Design review of a minibinder against a Lysobacter HTH iclR-type domain-containing protein

The starting design was a helical minibinder of 90 residues that lay against its target, an HTH iclR-type domain-containing protein from Lysobacter, mainly through its fourth helix.

Target sequence, possibly one domain of the protein: MAGAVMTSDLRRFVVAKIHSVPMLEALLLLRSRDDGWATGELAARLYLPESRVRQLLGELCHERLATMDGDRARYAPTSADVEQIVDALAATYSRHVVAVTELIHSGVGRQARDFADAFVLRRDE

Starting binder sequence: DEEQIEELIEVLMEEMEDNPNLRPYYDRFNKIIKKVKKGEFDEEVMKDLHKLIKEMIYNHPDDEDVEYVVFLIIRLIRLLPEIYRRRRRR

In silico complex, binder last:
């Protein structure tokens, strides 16, 4: 099969914004329901402690993919462009689970974030 | 689809075999997968998979590699019923 599994734009979005596979799963659950998810409900669905889910929701809010209203989280992309990329991510994930999860979990995404943090704190050019 | 399930199982076997925190669960996962590959899919297989992931998360909180594997298994749990529902399991 010719062609890349993911476009360059999609790959860049994942590397920059999606920090873990559970974060992606939480994002896609929020996307699946207009009226949002209570934190405990989401934790039960993800098989994770509520403390871990609150961390994931904090990351999603920081990346401007979700909002919180009290204990309830909602999918909240800031633009049509972000919504389109998340739609493409959902579609790609459904067909290519391993390719997407390996990109997220590999050292590539983590190393990119680690390098960015190091440059901010330790620039000596 | 069935190709995606096979790919997912292969990755899971590699990850669980190669990681000391996951290796204790390898034999249990492999036994479950042998049943799935033989077409012996039923509610007990699903129950065993759920039990496995709960135990892994409980025993290894904050381990990113364990969490990764758990979420691959969760995806597998979601895909298996679609493939095997048509076969009317006992």

The binder's fourth helix ran across a surface that included the target's Val21, Pro22, Glu25 and Thr101. Its first helix met the target around Val97 and Val98, and its third met the target's loop residue Tyr47. All structures and binding effects described here were computed from models, not measured. Each candidate was built on and compared with the reference, the best design up to that point.

The first candidate changed Lys54 to Leu and Tyr68 to Asp. Lys54 had rested on the target's Tyr47, and Tyr68 on its Val21, Thr101 and His105. The pair ranked far worse, and no reliable bound arrangement emerged. Replacing a broad ring with a small charged group may have stripped cover from that patch, though the lysine's loss could also have mattered.

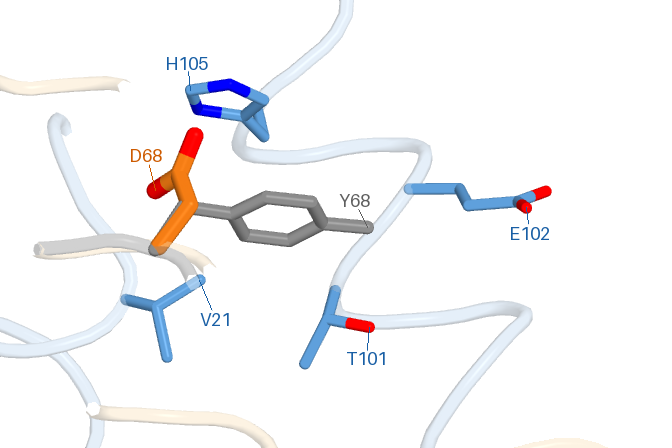
Tyr68 to Asp, overlaid on the reference pose near target Val21, Thr101 and His105, with the old side chain gray, the new one orange and target residues blue. The close-ups each come from a single predicted structure, whose polar contacts are dashed; a bond that most other predictions lack is treated as absent in the text.

Next came Ile57 to Ala and Phe71 to Met. The isoleucine had only grazed the target's Tyr47, Leu48 and Pro49, whereas the phenylalanine sat among its Val21, Pro22, Glu25, Leu46 and Leu48. Predicted binding was essentially unchanged, so the reference stayed. Met71 reached the same neighbors, suggesting that a flexible nonpolar chain could stand in for the ring. Ala57 just brushed Tyr47.

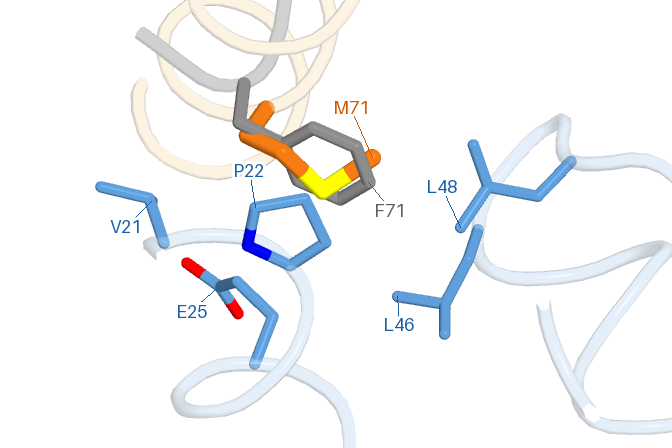
Phe71 to Met among target Val21, Pro22, Glu25, Leu46 and Leu48.

His50 to Arg was paired with Ile57 to Gly. His50 had lain against the target's Tyr47 and hydrogen-bonded to it, with Ile57 lightly touching the same loop. This candidate ranked worse. Arg50 hardly reached the tyrosine and Gly57 made no lasting contact. The lost hydrogen bond was a plausible cause, as was glycine's tendency to loosen a helix.

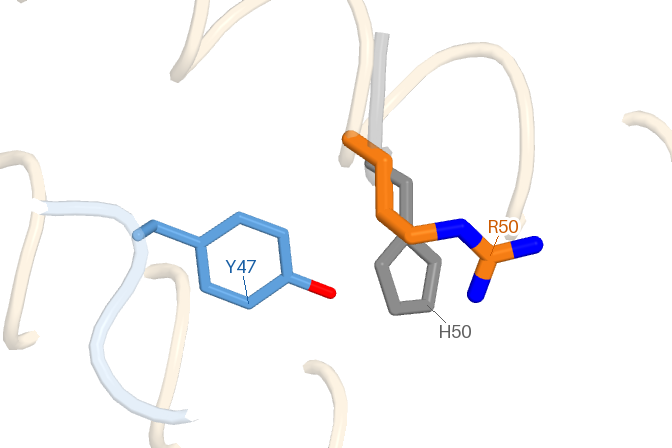
His50 to Arg beside target Tyr47.

Another candidate combined Glu7 to Val with Arg78 to Glu. Glu7 had leaned on the target's Val98, while Arg78 formed a salt bridge with the target's Glu25 despite the nearby positive charge of its Arg45. The mutations were predicted to diminish binding greatly. Val7 kept its contact, but Glu78 engaged nothing consistently. The charge reversal probably hurt by turning an attraction to Glu25 into repulsion.

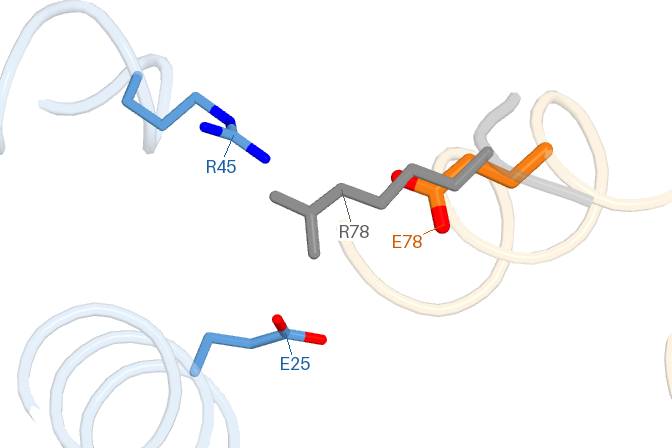
Arg78 to Glu near target Glu25 and Arg45.

Val11 to Lys was tried with Glu64 to Asp. The valine had touched the target's Val98, and the glutamate had skimmed its His105 and Arg110. Together they were predicted to boost binding, and both entered the reference. Lys11 still lay along Val98 and also formed a salt bridge with the target's Glu102, while Asp64 stayed peripheral. Lysine's hydrocarbon stem and charged tip seemed suited to those adjacent partners, although it was not tested alone.

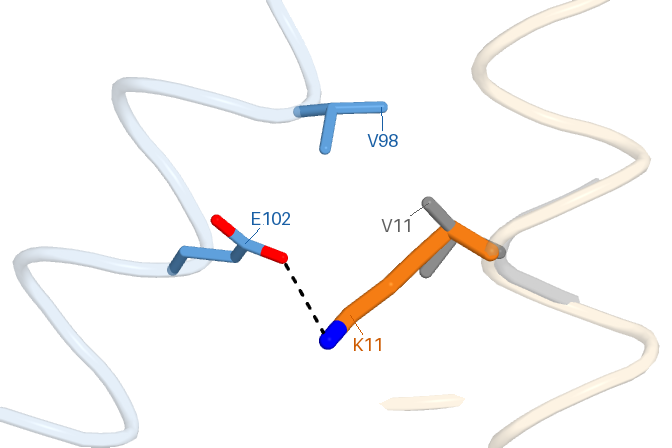
Val11 to Lys with target Val98 and Glu102.

Glu67 to Asp and Phe71 to Ile followed. Glu67 had contacted the target's Pro22 and paired with its Arg52, and Phe71 had filled the neighboring hydrophobic site. The result ranked far worse. Asp67 retained the salt bridge but lost Pro22, and Ile71 no longer reached the target's Leu46 or Leu48. The binder's Gln4 also lost backbone hydrogen bonds to the target. Both replacements may have been too short.

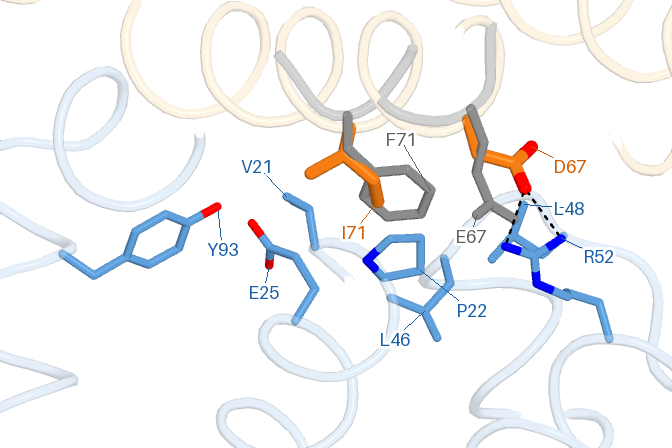
Phe71 to Ile and Glu67 to Asp near target Pro22, Leu46, Leu48 and Arg52.

Glu7 to Val returned alongside Leu72 to His, altering residues that had met the target's Val98 and Thr101, respectively. Binding was predicted to weaken sharply, and the complex could not be modelled with confidence. Val7 had earlier been compatible with a defined pose, which cast suspicion on the polar ring at position 72.

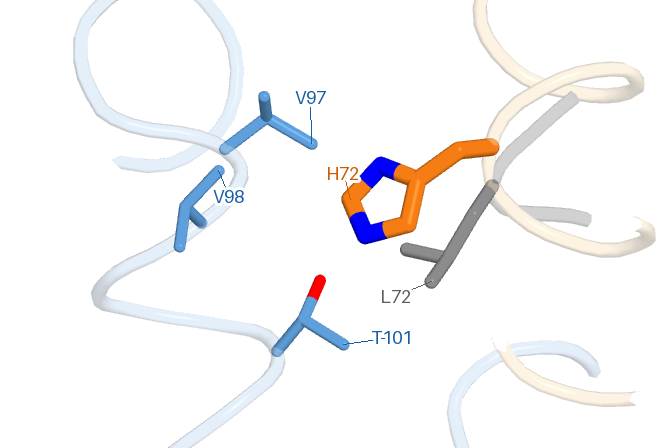
Leu72 to His near target Val97, Val98 and Thr101.

Leu8 to Ile was then combined with Phe71 to Met. Leu8, in the first helix, had touched the target's Val98, and Phe71 had spanned its Val21, Pro22, Glu25, Leu46 and Leu48. This candidate ranked better and became the reference. Ile8 contacted the target's Val97 instead, and Met71 kept the ring's partners. The binder's Glu67 gained packing against the target's Leu48 and Arg52, and its Tyr68 gained a hydrogen bond to the target's Thr101. A subtle reseating of the helices seemed likely, but neither mutation could be credited alone.

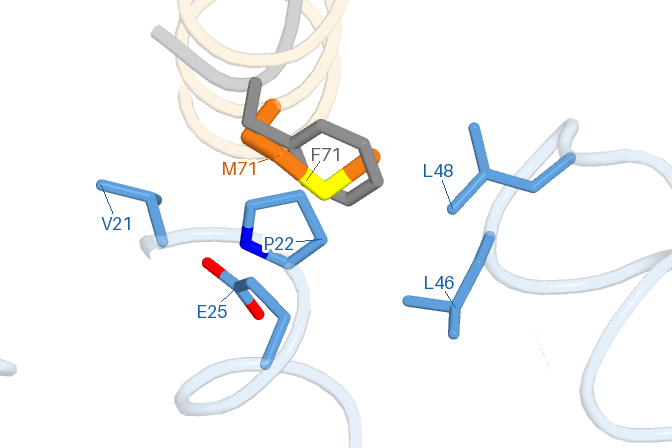
Phe71 to Met with target Val21, Pro22, Glu25, Leu46 and Leu48.

Asp65 to Ala and Tyr68 to Lys replaced residues that had hydrogen-bonded to the target's His105 and Thr101, respectively. A large drop in binding was predicted. Ala65 had no stable partner, and Lys68 touched the target's Val21 and His105 but not Thr101. The binder's Leu72 also slipped off Thr101. A narrow chain was probably a poor substitute for the ring, compounding the loss of both hydrogen bonds.

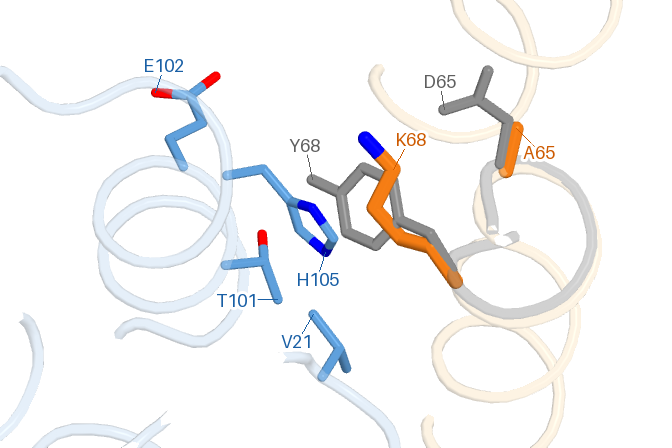
Tyr68 to Lys and Asp65 to Ala near target Val21, Thr101 and His105.

Tyr68 to Asp and Leu72 to Asp changed neighbors on the fourth helix that had both covered the target's Thr101. They ranked far worse, yielding no dependable pose. Burying carboxylates here would probably be costly, especially near the target's Glu102.

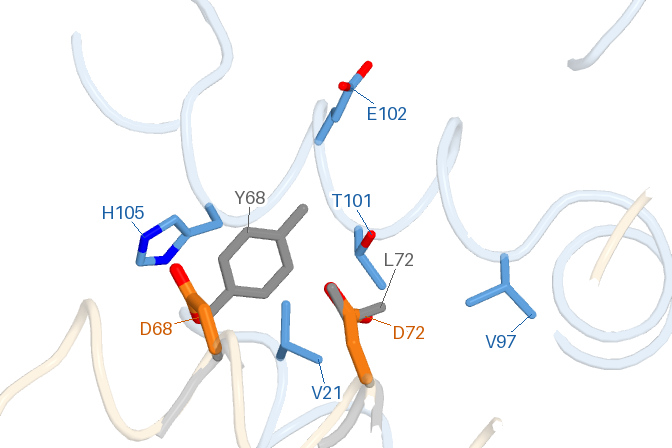
Tyr68 to Asp and Leu72 to Asp, overlaid on the reference pose near target Val21, Thr101 and Glu102.

Glu67 to Met came with Tyr68 to Thr. The glutamate had met the target's Pro22, Leu48 and Arg52, and the tyrosine its Val21, Thr101 and His105. The pair was predicted to weaken binding greatly. Met67 only brushed its neighbors and could not form the salt bridge. Thr68 hydrogen-bonded to His105 but left Thr101, so the new bond apparently did not repay the lost charge pairing and coverage.

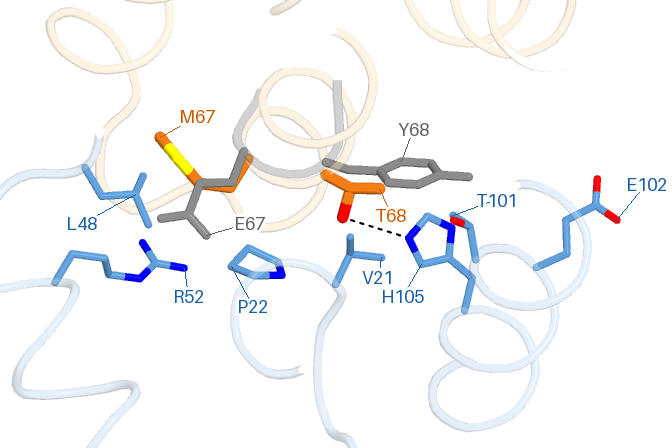
Tyr68 to Thr and Glu67 to Met near target Val21, Pro22, Arg52, Thr101 and His105.

The next candidate carried Asp65 to His and Leu72 to Gln. Asp65 had bonded to the target's His105, and Leu72 had rested on its Thr101. It ranked far below the reference, with no trustworthy placement on the target. Added polarity at 72 or the lost acid at 65 could have been responsible.

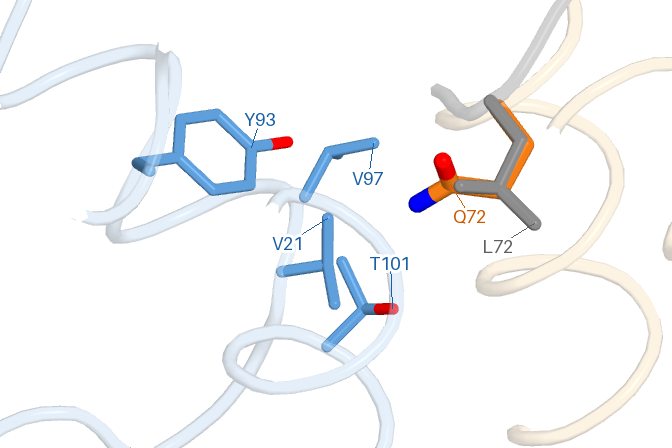
Leu72 to Gln near target Val21, Tyr93, Val97 and Thr101.

Glu7 to Gln accompanied Glu67 to Met. Glu7 by now only skimmed the target's Val98, whereas Glu67 held the salt bridge to its Arg52. Predicted binding diminished steeply. Gln7 remained marginal, Met67 made only glancing contacts, and the binder's Met71 lost the target's Leu46. With so little changed at position 7, the missing salt bridge was the likelier explanation.

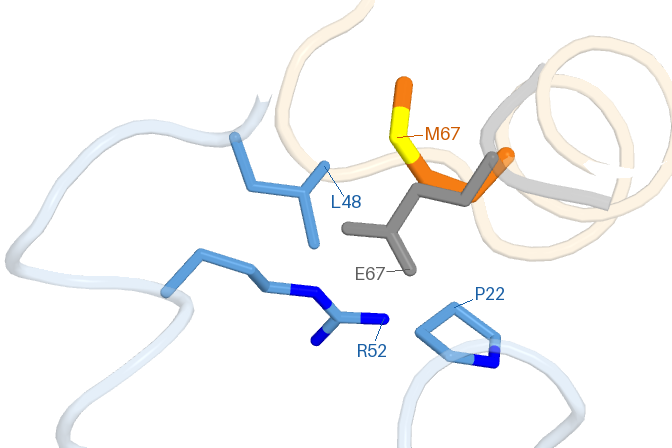
Glu67 to Met beside target Pro22, Leu48 and Arg52.

Tyr68 to His and Arg75 to His were tested together. Tyr68 had covered the target's Val21, Thr101 and His105, while Arg75 paired with its Glu25 and lay against its Tyr93 and Val97. The candidate ranked worse. His68 lost Val21 and the hydrogen bond to Thr101. His75 kept its packing and hydrogen-bonded to Glu25 and Tyr93, which may have partly offset the lost salt bridge.

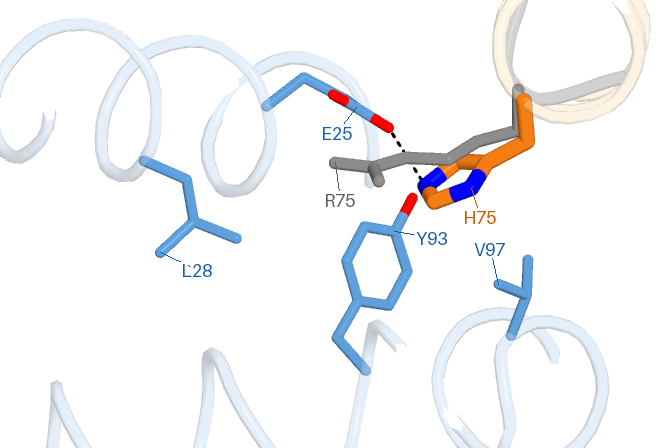
Arg75 to His among target Glu25, Leu28, Tyr93 and Val97.

His50 to Phe was joined with Tyr68 to His, replacing the hydrogen-bond partners of the target's Tyr47 and Thr101. These mutations were predicted to diminish binding severely, and the binder's position became uncertain. Phenylalanine has no side-chain hydrogen-bonding group, so two separate anchors may have loosened at once.

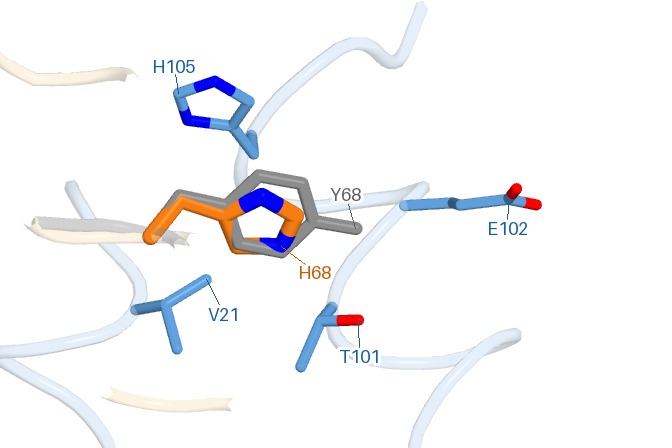
Tyr68 to His, overlaid on the reference pose near target Val21, Thr101 and His105.

Ile8 to Leu, a reversion at a residue touching the target's Val97, was paired with Tyr68 to His over the target's Val21, Thr101 and His105. The combination ranked far worse. Leu8 reached both Val97 and Val98, while His68 lost Thr101. The smaller ring again seemed to cover only part of the patch, though the contacts did not explain the size of the drop.

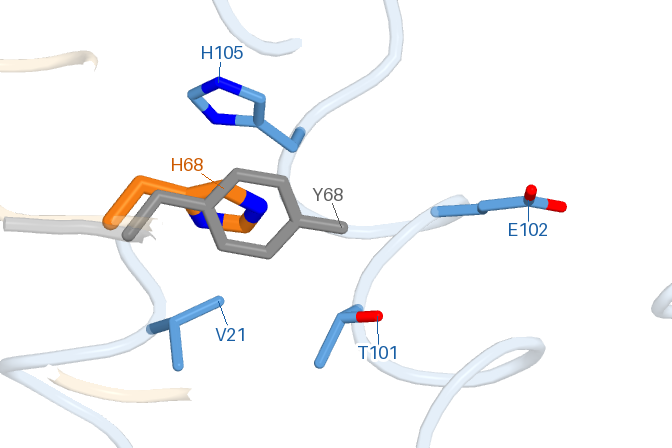
Tyr68 to His beside target Val21, Thr101, Glu102 and His105.

Glu7 to Ser and Leu72 to Val shortened a residue grazing the target's Val98 and another resting on its Thr101. Much weaker binding was predicted, without a credible pose. Valine is nonpolar, so this hinted that position 72 depended on leucine's size and shape as well, although Ser7 could not be excluded as a cause.

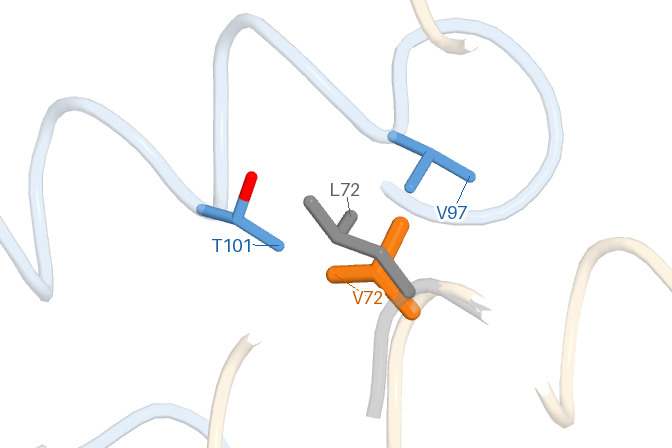
Leu72 to Val, overlaid on the reference pose near target Val97 and Thr101.

Tyr68 to Glu was combined with Ile74 to Met. Tyr68 had covered the target's Val21, Thr101 and His105, and Ile74 had touched its Leu46 and Tyr47. This ranked far worse. Met74 kept both partners, but Glu68 lost His105 and the hydrogen bond to Thr101. The binder's Asp65 also lost its bond to His105, suggesting that an acid at 68 unsettled the surrounding patch.

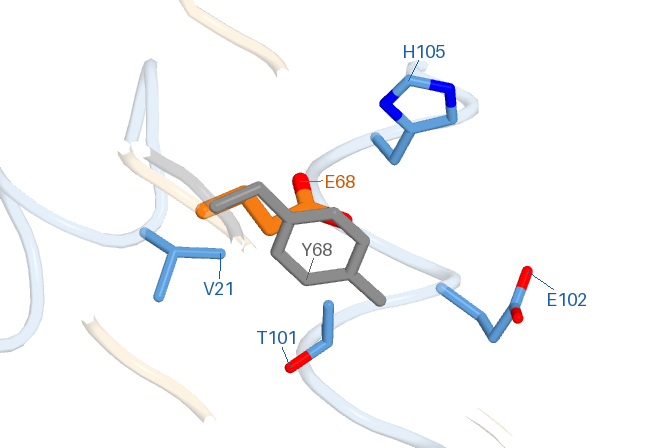
Tyr68 to Glu near target Val21, Thr101, Glu102 and His105.

Tyr68 to Trp was also tried with Ile74 to Met, again replacing the ring over the target's Thr101 and the side chain against its Leu46 and Tyr47. The candidate ranked about level with the reference, which was retained. Trp68 preserved the tyrosine's contacts and hydrogen bond and added the target's Glu102, while Met74 added its Glu25. Since the previous candidate also carried Met74, the difference between them lay at position 68, where a large aromatic ring appeared to fit much better than an acid.

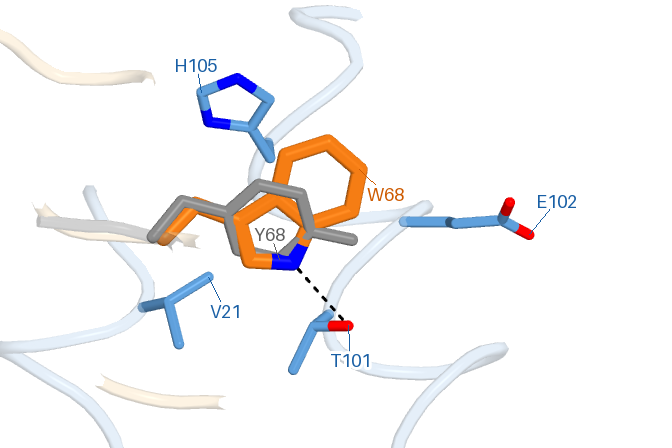
Tyr68 to Trp with target Val21, Thr101, Glu102 and His105.

The best design overall carried Leu8 to Ile, Val11 to Lys, Glu64 to Asp and Phe71 to Met. It ranked better than the start and had a confidently modelled interface.

Final binder sequence: DEEQIEEIIEKLMEEMEDNPNLRPYYDRFNKIIKKVKKGEFDEEVMKDLHKLIKEMIYNHPDDDDVEYVVMLIIRLIRLLPEIYRRRRRR

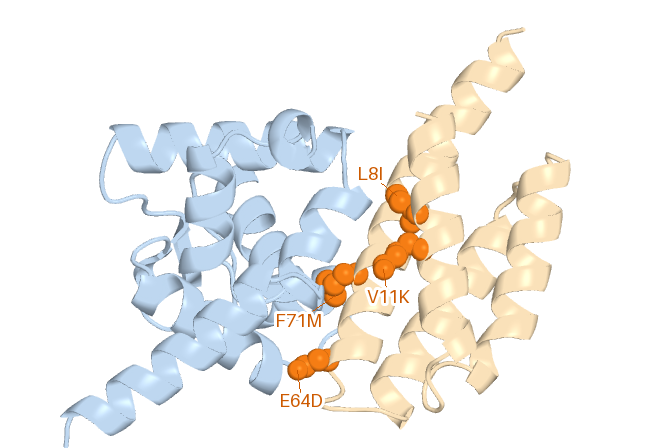
The final complex, with the target pale blue, the binder pale orange and side chains that differ from the start as orange spheres.

Because mutations came in pairs, most preferences remained inferences. The predictions favored a fourth helix with a large, hydrogen-bonding aromatic at binder position 68, Tyr or Trp, over the target's Val21, Thr101 and His105. They favored Leu beside it at 72, and Met or Phe at 71, long enough to reach the target's Leu46 and Leu48. Position 74 accepted Ile or Met.

Around that core, the predictions favored complementary charges: binder Glu67 against the target's Arg52, Arg75 and Arg78 against its Glu25, and Lys11 against its Glu102. The best design also kept hydrogen bonds from binder His50 to the target's Tyr47, from Asp65 to its His105 and from Gln4 to its backbone, with Ile8 against its Val97. The changes to avoid, on these predictions, were smaller or charged residues at 68, polar or shorter ones at 72, shortening 67 and 71 together, and giving up the salt bridges or the hydrogen bond to Tyr47.